Mutating a minibinder against a bacterial DUF2284 protein

Our target is a bacterial DUF2284 domain-containing protein.

Target sequence: MNVSKIKDLLERLTKEKVKEFILINPKEVVTAEWVRLKCQYGCDGYGLCLTCPPYSPEPSRTRKILDSYSIAALLWQPRGWQNLRRVCAELEREIFLSGYYKSFAMPSGPCELCEECALKYPCNHPELARPSMEACGIDVYATVRKFGLPIEVVKDETCMANYYGLLLIE

Starting binder: QSEAEVRAIMAEIRRKIIRVIRVIKRKKAELDALPDQGSEEAQFIRDLIRALLYNLRRLINRYEDYYAQLQALLQ

Every structure and every judgment about binding here comes from computational prediction, not from measurement.

We begin with R22G, which is predicted to be tolerated. Arg22, on the binder's first helix, forms a salt bridge with target Glu116, and glycine keeps no steady contact. That bridge seems dispensable, but with nothing gained, the starting design remains the parent.

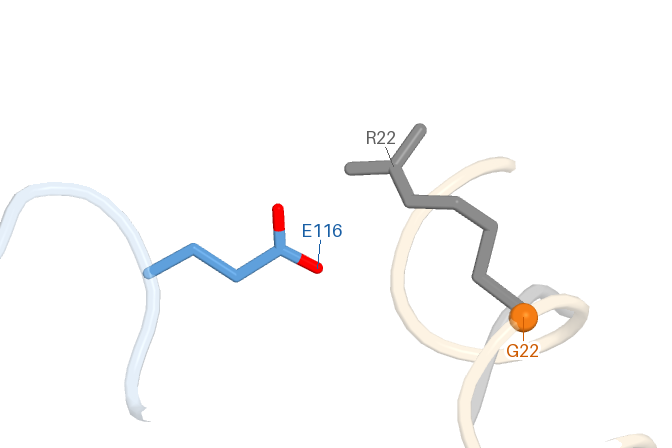
R22G near target Glu116, with the old side chain in gray, the new in orange and target residues in blue. In every panel, a dashed line is a polar contact in that particular model; the description keeps to bonds found in a majority of the models.

With L59F, on the second helix, the modelled interface improves greatly. Leucine only grazes target Asp44, whereas the larger phenylalanine packs against it, which probably explains the gain. Binder Asn55 also shifts its hydrogen bond from the backbone of target Asp44 to that of Cys43. This mutant becomes the parent.

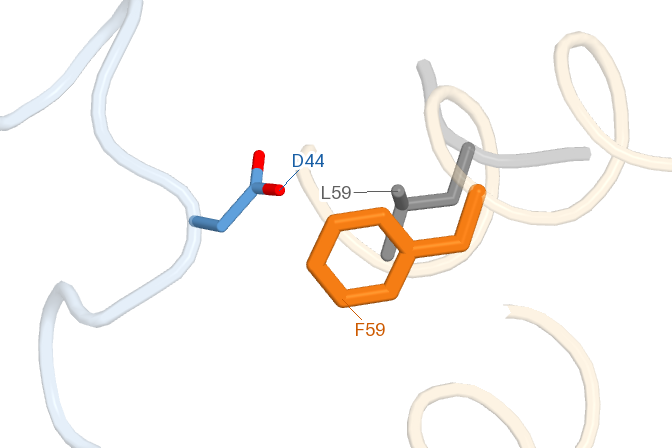
L59F near target Asp44.

Combining I45L, L53E and F59L is predicted to diminish binding. Binder positions 45 and 53 have no steady target contact before or after. Restoring Leu59 gives up the packing on target Asp44 and returns binder Asn55 to its earlier partner, so this reversal is the likely cause. We keep Phe59.

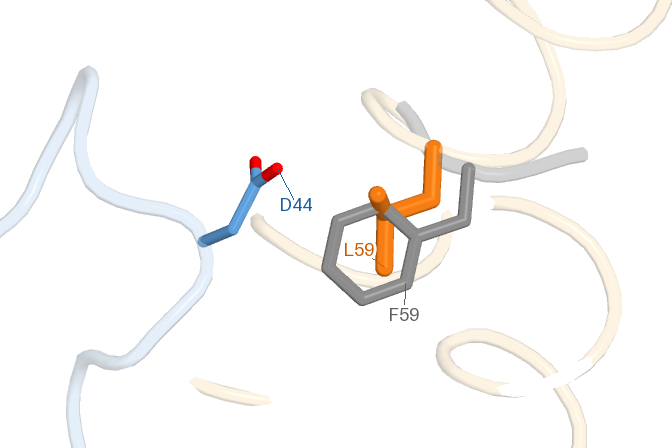
F59L near target Asp44.

The pair I18R and R26M is predicted to stabilize the complex. Binder position 18 stays out of steady contact. At 26, arginine's hydrogen bonds to the backbone of target Ala118 and Leu119 give way to methionine packing on Leu119, while binder Arg19 stops packing on target Leu48. A nonpolar neighbour may suit Leu119, though neither mutation is tested alone. Both enter the parent.

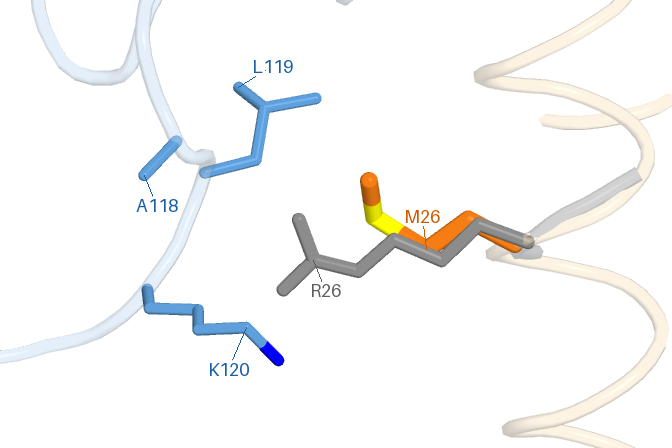
R26M near target Ala118, Leu119 and Lys120.

R19Q, E40A and N55H together leave the modelled interface about as good as before. Binder Gln19 keeps a hydrogen bond to the target's Leu48 backbone, but loses the one to Cys117 and the salt bridge to Glu116. Binder position 40 has no steady contact either way. The new His55 hydrogen-bonds to the backbone of target Gln40 and packs on Tyr41 and Tyr46. Binder Tyr54 gains a hydrogen bond to the Tyr41 backbone, and binder Lys16 loses its salt bridge to target Asp44. Gains and losses may cancel, and the parent stays.

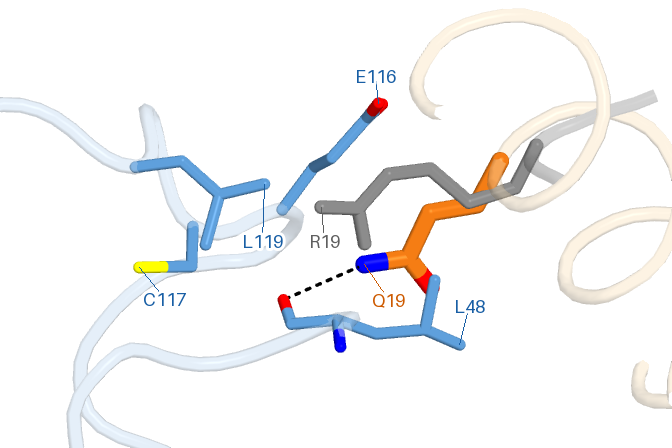
R19Q near target Leu48, Glu116, Cys117 and Leu119.

When R19Q is paired with A51F, the modelled interaction gets weaker. Binder Phe51 reaches target Gln40 and Tyr41 as well as Tyr46, which alanine already touches. But Gln19 now merely packs on target Leu48 and Glu116, without arginine's hydrogen bonds or salt bridge, and binder Lys16 again loses its bridge. The polar losses plausibly outweigh the added packing, and we keep neither mutation.

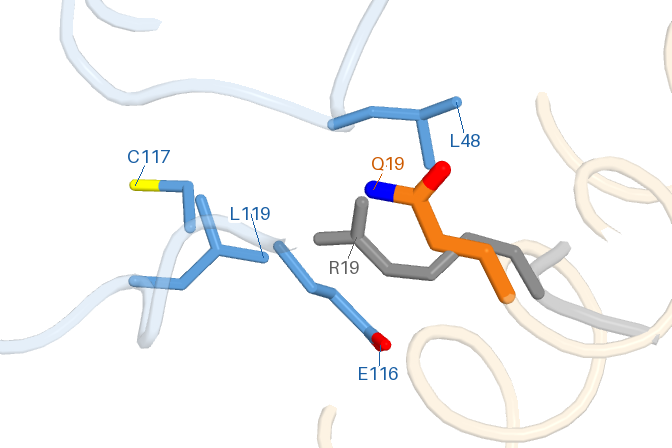
R19Q near target Leu48, Glu116, Cys117 and Leu119.

The mutant carrying L52F, Y54F and F59Y is predicted to destabilize the complex severely. In the parent, these positions pack on target Gly47, Tyr41 and Asp44, respectively. The mutant cannot be placed reliably on the target, so its contacts are unknown. Crowding against Gly47 is one possibility, but we cannot separate the mutations, and all are dropped.

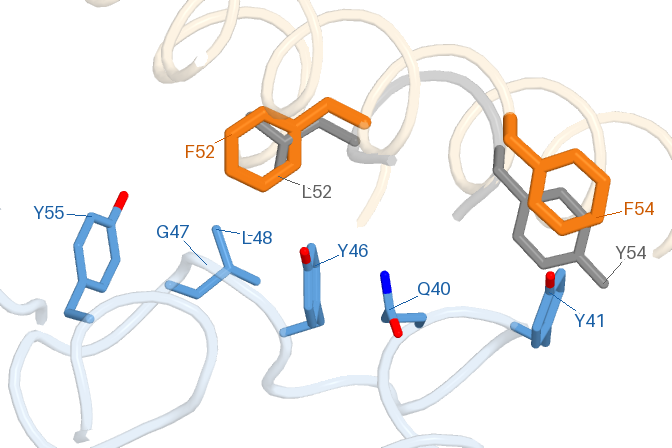
L52F and Y54F near target Gln40, Tyr41, Tyr46 and Gly47.

E12Y, A51F and N55H together are predicted to be advantageous. Binder Glu12 has no steady contact, whereas Tyr12 packs on target Asp44 and hydrogen-bonds to it. Phe51 extends alanine's packing from target Tyr46 to Gln40 and Tyr41. His55 trades asparagine's hydrogen bond to the target's Cys43 backbone for one to the Gln40 backbone, and packs on Tyr41, Gly42 and Tyr46. Elsewhere in the binder, Tyr54 hydrogen-bonds to the target's Tyr41 backbone, Arg19 packs on target Leu48 again, and Lys16 loses its salt bridge.

We have seen A51F and N55H before, each alongside R19Q and without net benefit. Keeping Arg19, adding Tyr12 or bringing the rings together could make the difference. This mutant becomes the parent.

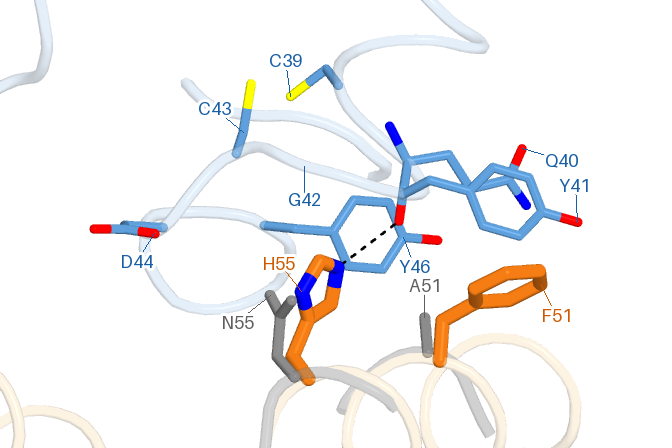
N55H and A51F near target Gln40, Tyr41, Gly42, Cys43 and Tyr46.

With K27L and R62Y, the modelled interface deteriorates sharply. The parent's Lys27 only brushes target Tyr55 and Leu119, while its Arg62 forms a salt bridge with target Asp44. No trustworthy binding mode emerges for the mutant. Losing a positive charge beside that aspartate may matter, though K27L could contribute too. The parent stands.

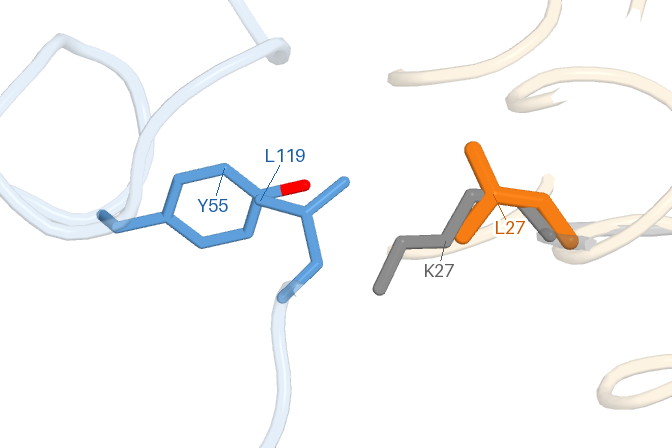
K27L near target Tyr55 and Leu119.

F51L, Y54D and R58Q are predicted to be very damaging in combination. Binder Leu51 keeps only the contact with target Tyr46, and Asp54 loses the packing and hydrogen bond to target Tyr41. Gln58 gives up arginine's packing on target Gly42 and its salt bridge to Asp44. Binder His55 also shifts from target Gln40, Tyr41 and Gly42 toward Asp44. The grip around Tyr41 seems to unravel, and we discard the mutant.

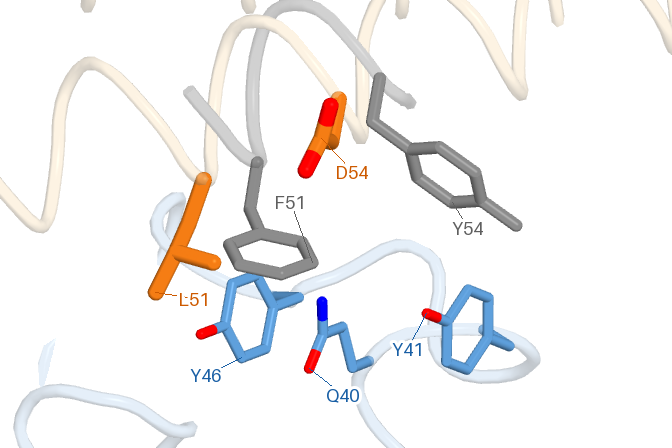
F51L and Y54D near target Gln40, Tyr41 and Tyr46.

F44W is predicted to be neutral. At this second-helix position, tryptophan packs on target Pro54 and Tyr55 just as phenylalanine does. There appears to be room for a larger ring but no reward, so the parent keeps Phe44.

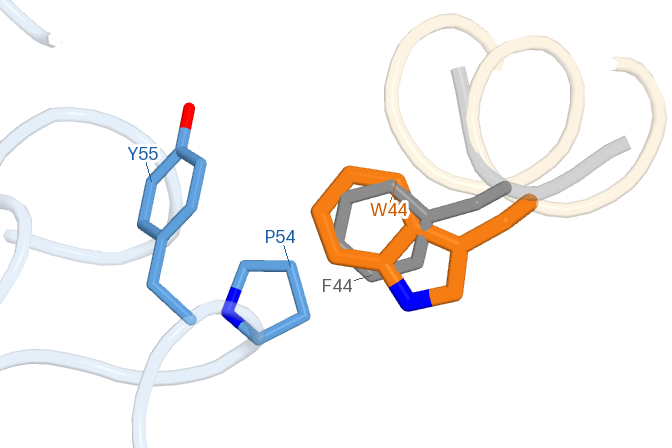
F44W near target Pro54 and Tyr55.

K27R makes the modelled interaction weaker. Yet arginine forms a hydrogen bond with target Tyr55, where lysine makes only glancing contact with Tyr55 and Leu119. The contacts do not explain the loss, a reminder that an added hydrogen bond need not help. Lys27 stays.

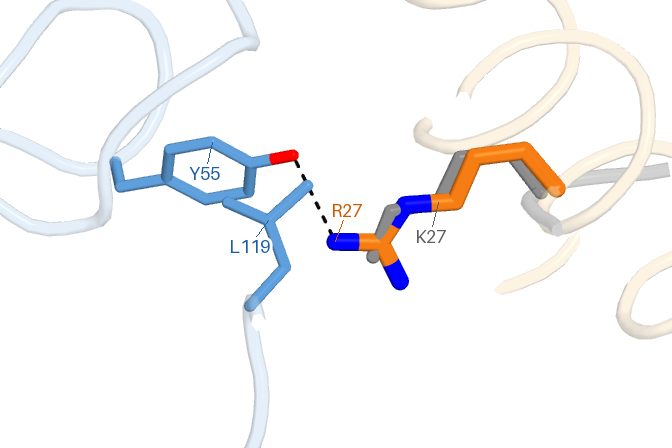
K27R near target Tyr55 and Leu119.

Together, R19Y, K27F and L48I are predicted to diminish binding drastically. In the parent, Arg19 ties into target Leu48, Glu116 and Cys117, Lys27 sits at the edge, and the binder's own Leu48 packs on target Pro54 and Tyr55. The mutant's position is too uncertain to read. Tyrosine cannot replace arginine's salt bridge, but any of these mutations might be responsible, and none is kept.

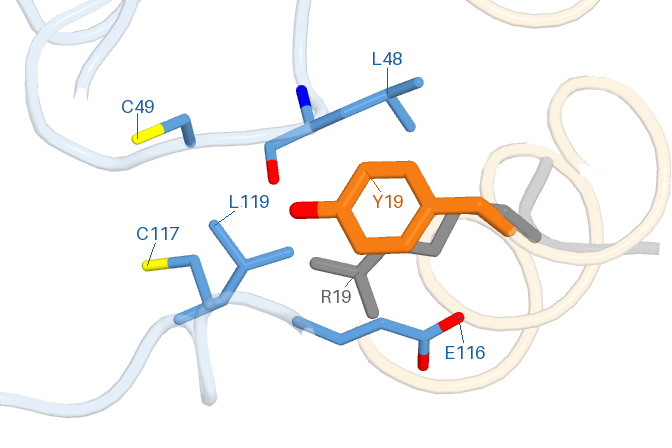
R19Y, with the mutant laid onto the parent's pose, near target Leu48, Glu116, Cys117 and Leu119.

For Y54F with H55Y, the modelled interface deteriorates badly. The parent's Tyr54 and His55 hydrogen-bond to the backbone of target Tyr41 and Gln40, respectively, and both pack on Tyr41. The mutant has no dependable placement. Phenylalanine lacks tyrosine's hydroxyl, and tyrosine may be too long for histidine's site, so either could hurt. The parent is unchanged.

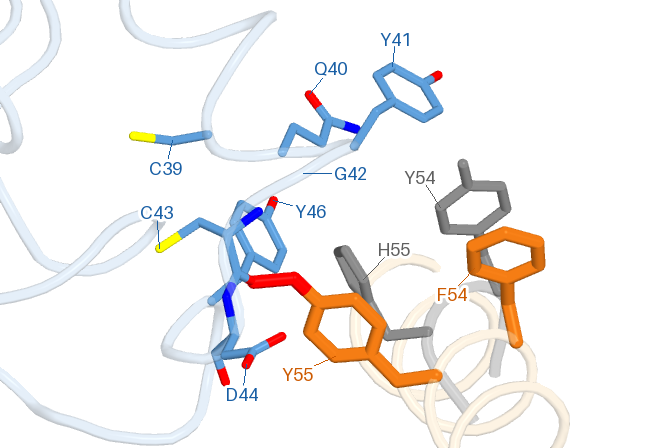
H55Y and Y54F near target Gln40, Tyr41, Gly42 and Tyr46.

H55V alone is predicted to destabilize the complex greatly. Histidine hydrogen-bonds to the target's Gln40 backbone and packs on Tyr41, Gly42 and Tyr46, while the valine mutant yields no convincing arrangement. Valine's short, branched side chain cannot hydrogen-bond and is less at home in a helix, which may explain the loss. We retain His55.

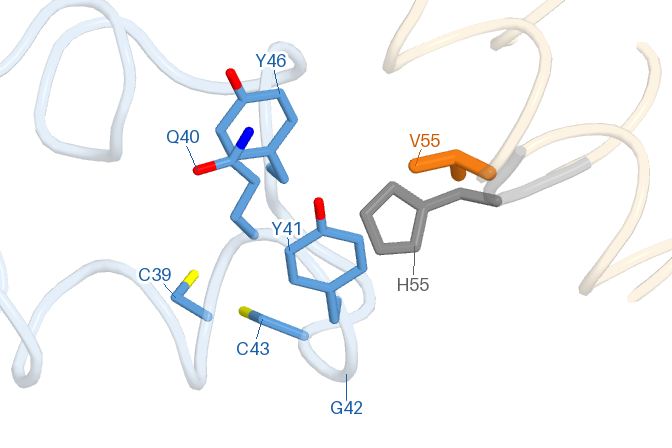
H55V near target Gln40, Tyr41, Gly42 and Tyr46.

With L52Y, R58K and R62T, the modelled interaction gets far weaker. The parent's Leu52 packs on target Gly47, and its Arg58 and Arg62 both form salt bridges with target Asp44. The mutant cannot be positioned with confidence. An aromatic ring at 52 and the loss of Arg62 each recur from earlier damaging mutants, so both are suspects, although R58K is not cleared. We keep the parent.

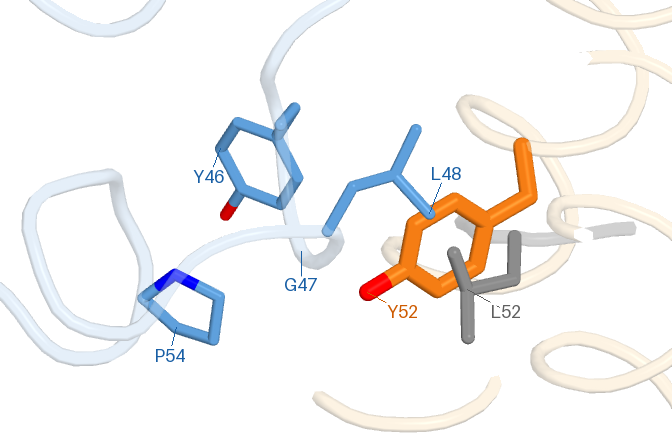
L52Y near target Tyr46, Gly47, Leu48 and Pro54.

The best design overall therefore carries E12Y, I18R, R26M, A51F, N55H and L59F. It has a confidently modelled interface and is predicted to bind far better than the starting design.

Final binder: QSEAEVRAIMAYIRRKIRRVIRVIKMKKAELDALPDQGSEEAQFIRDLIRFLLYHLRRFINRYEDYYAQLQALLQ

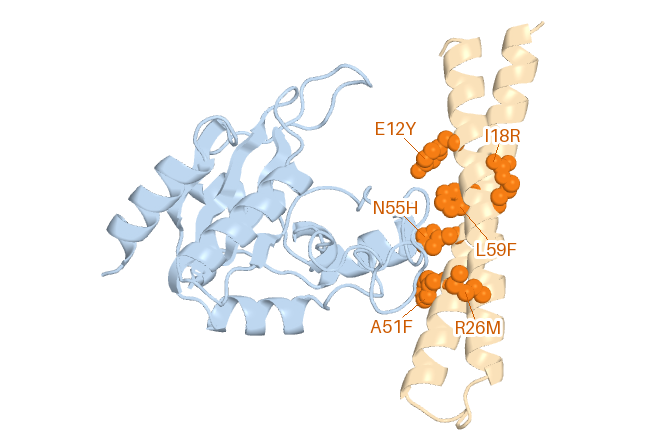
The final complex, with the target pale blue, the binder pale orange and side chains that differ from the start as orange spheres.

So what does this target want? Around its Asp44, the predictions favor both packing and positive charge: binder Phe59, the clearest single gain, with Tyr12, Arg58 and Arg62. Along the target's Gln40, Tyr41 and Tyr46, they favor rings, namely binder Phe51, Tyr54 and His55, the latter two also hydrogen-bonding to the target backbone. Binder Arg19 supplies the charge and reach for target Glu116 and the nearby backbone.

Nonpolar side chains complete the favored interface: binder Val20, Val23 and Met26 against the target's Leu48 and Leu119 patch, Leu52 against its Gly47, and binder Leu48 with either phenylalanine or tryptophan at 44 against its Pro54 and Tyr55. Binder Arg22 appears optional.

The predictions argue against leucine at binder position 59, valine at 55 and arginine at 27. More tentatively, because the evidence comes from combined mutations, they discourage aromatic rings at 52 and replacing Arg19, Tyr54, Arg58 or Arg62.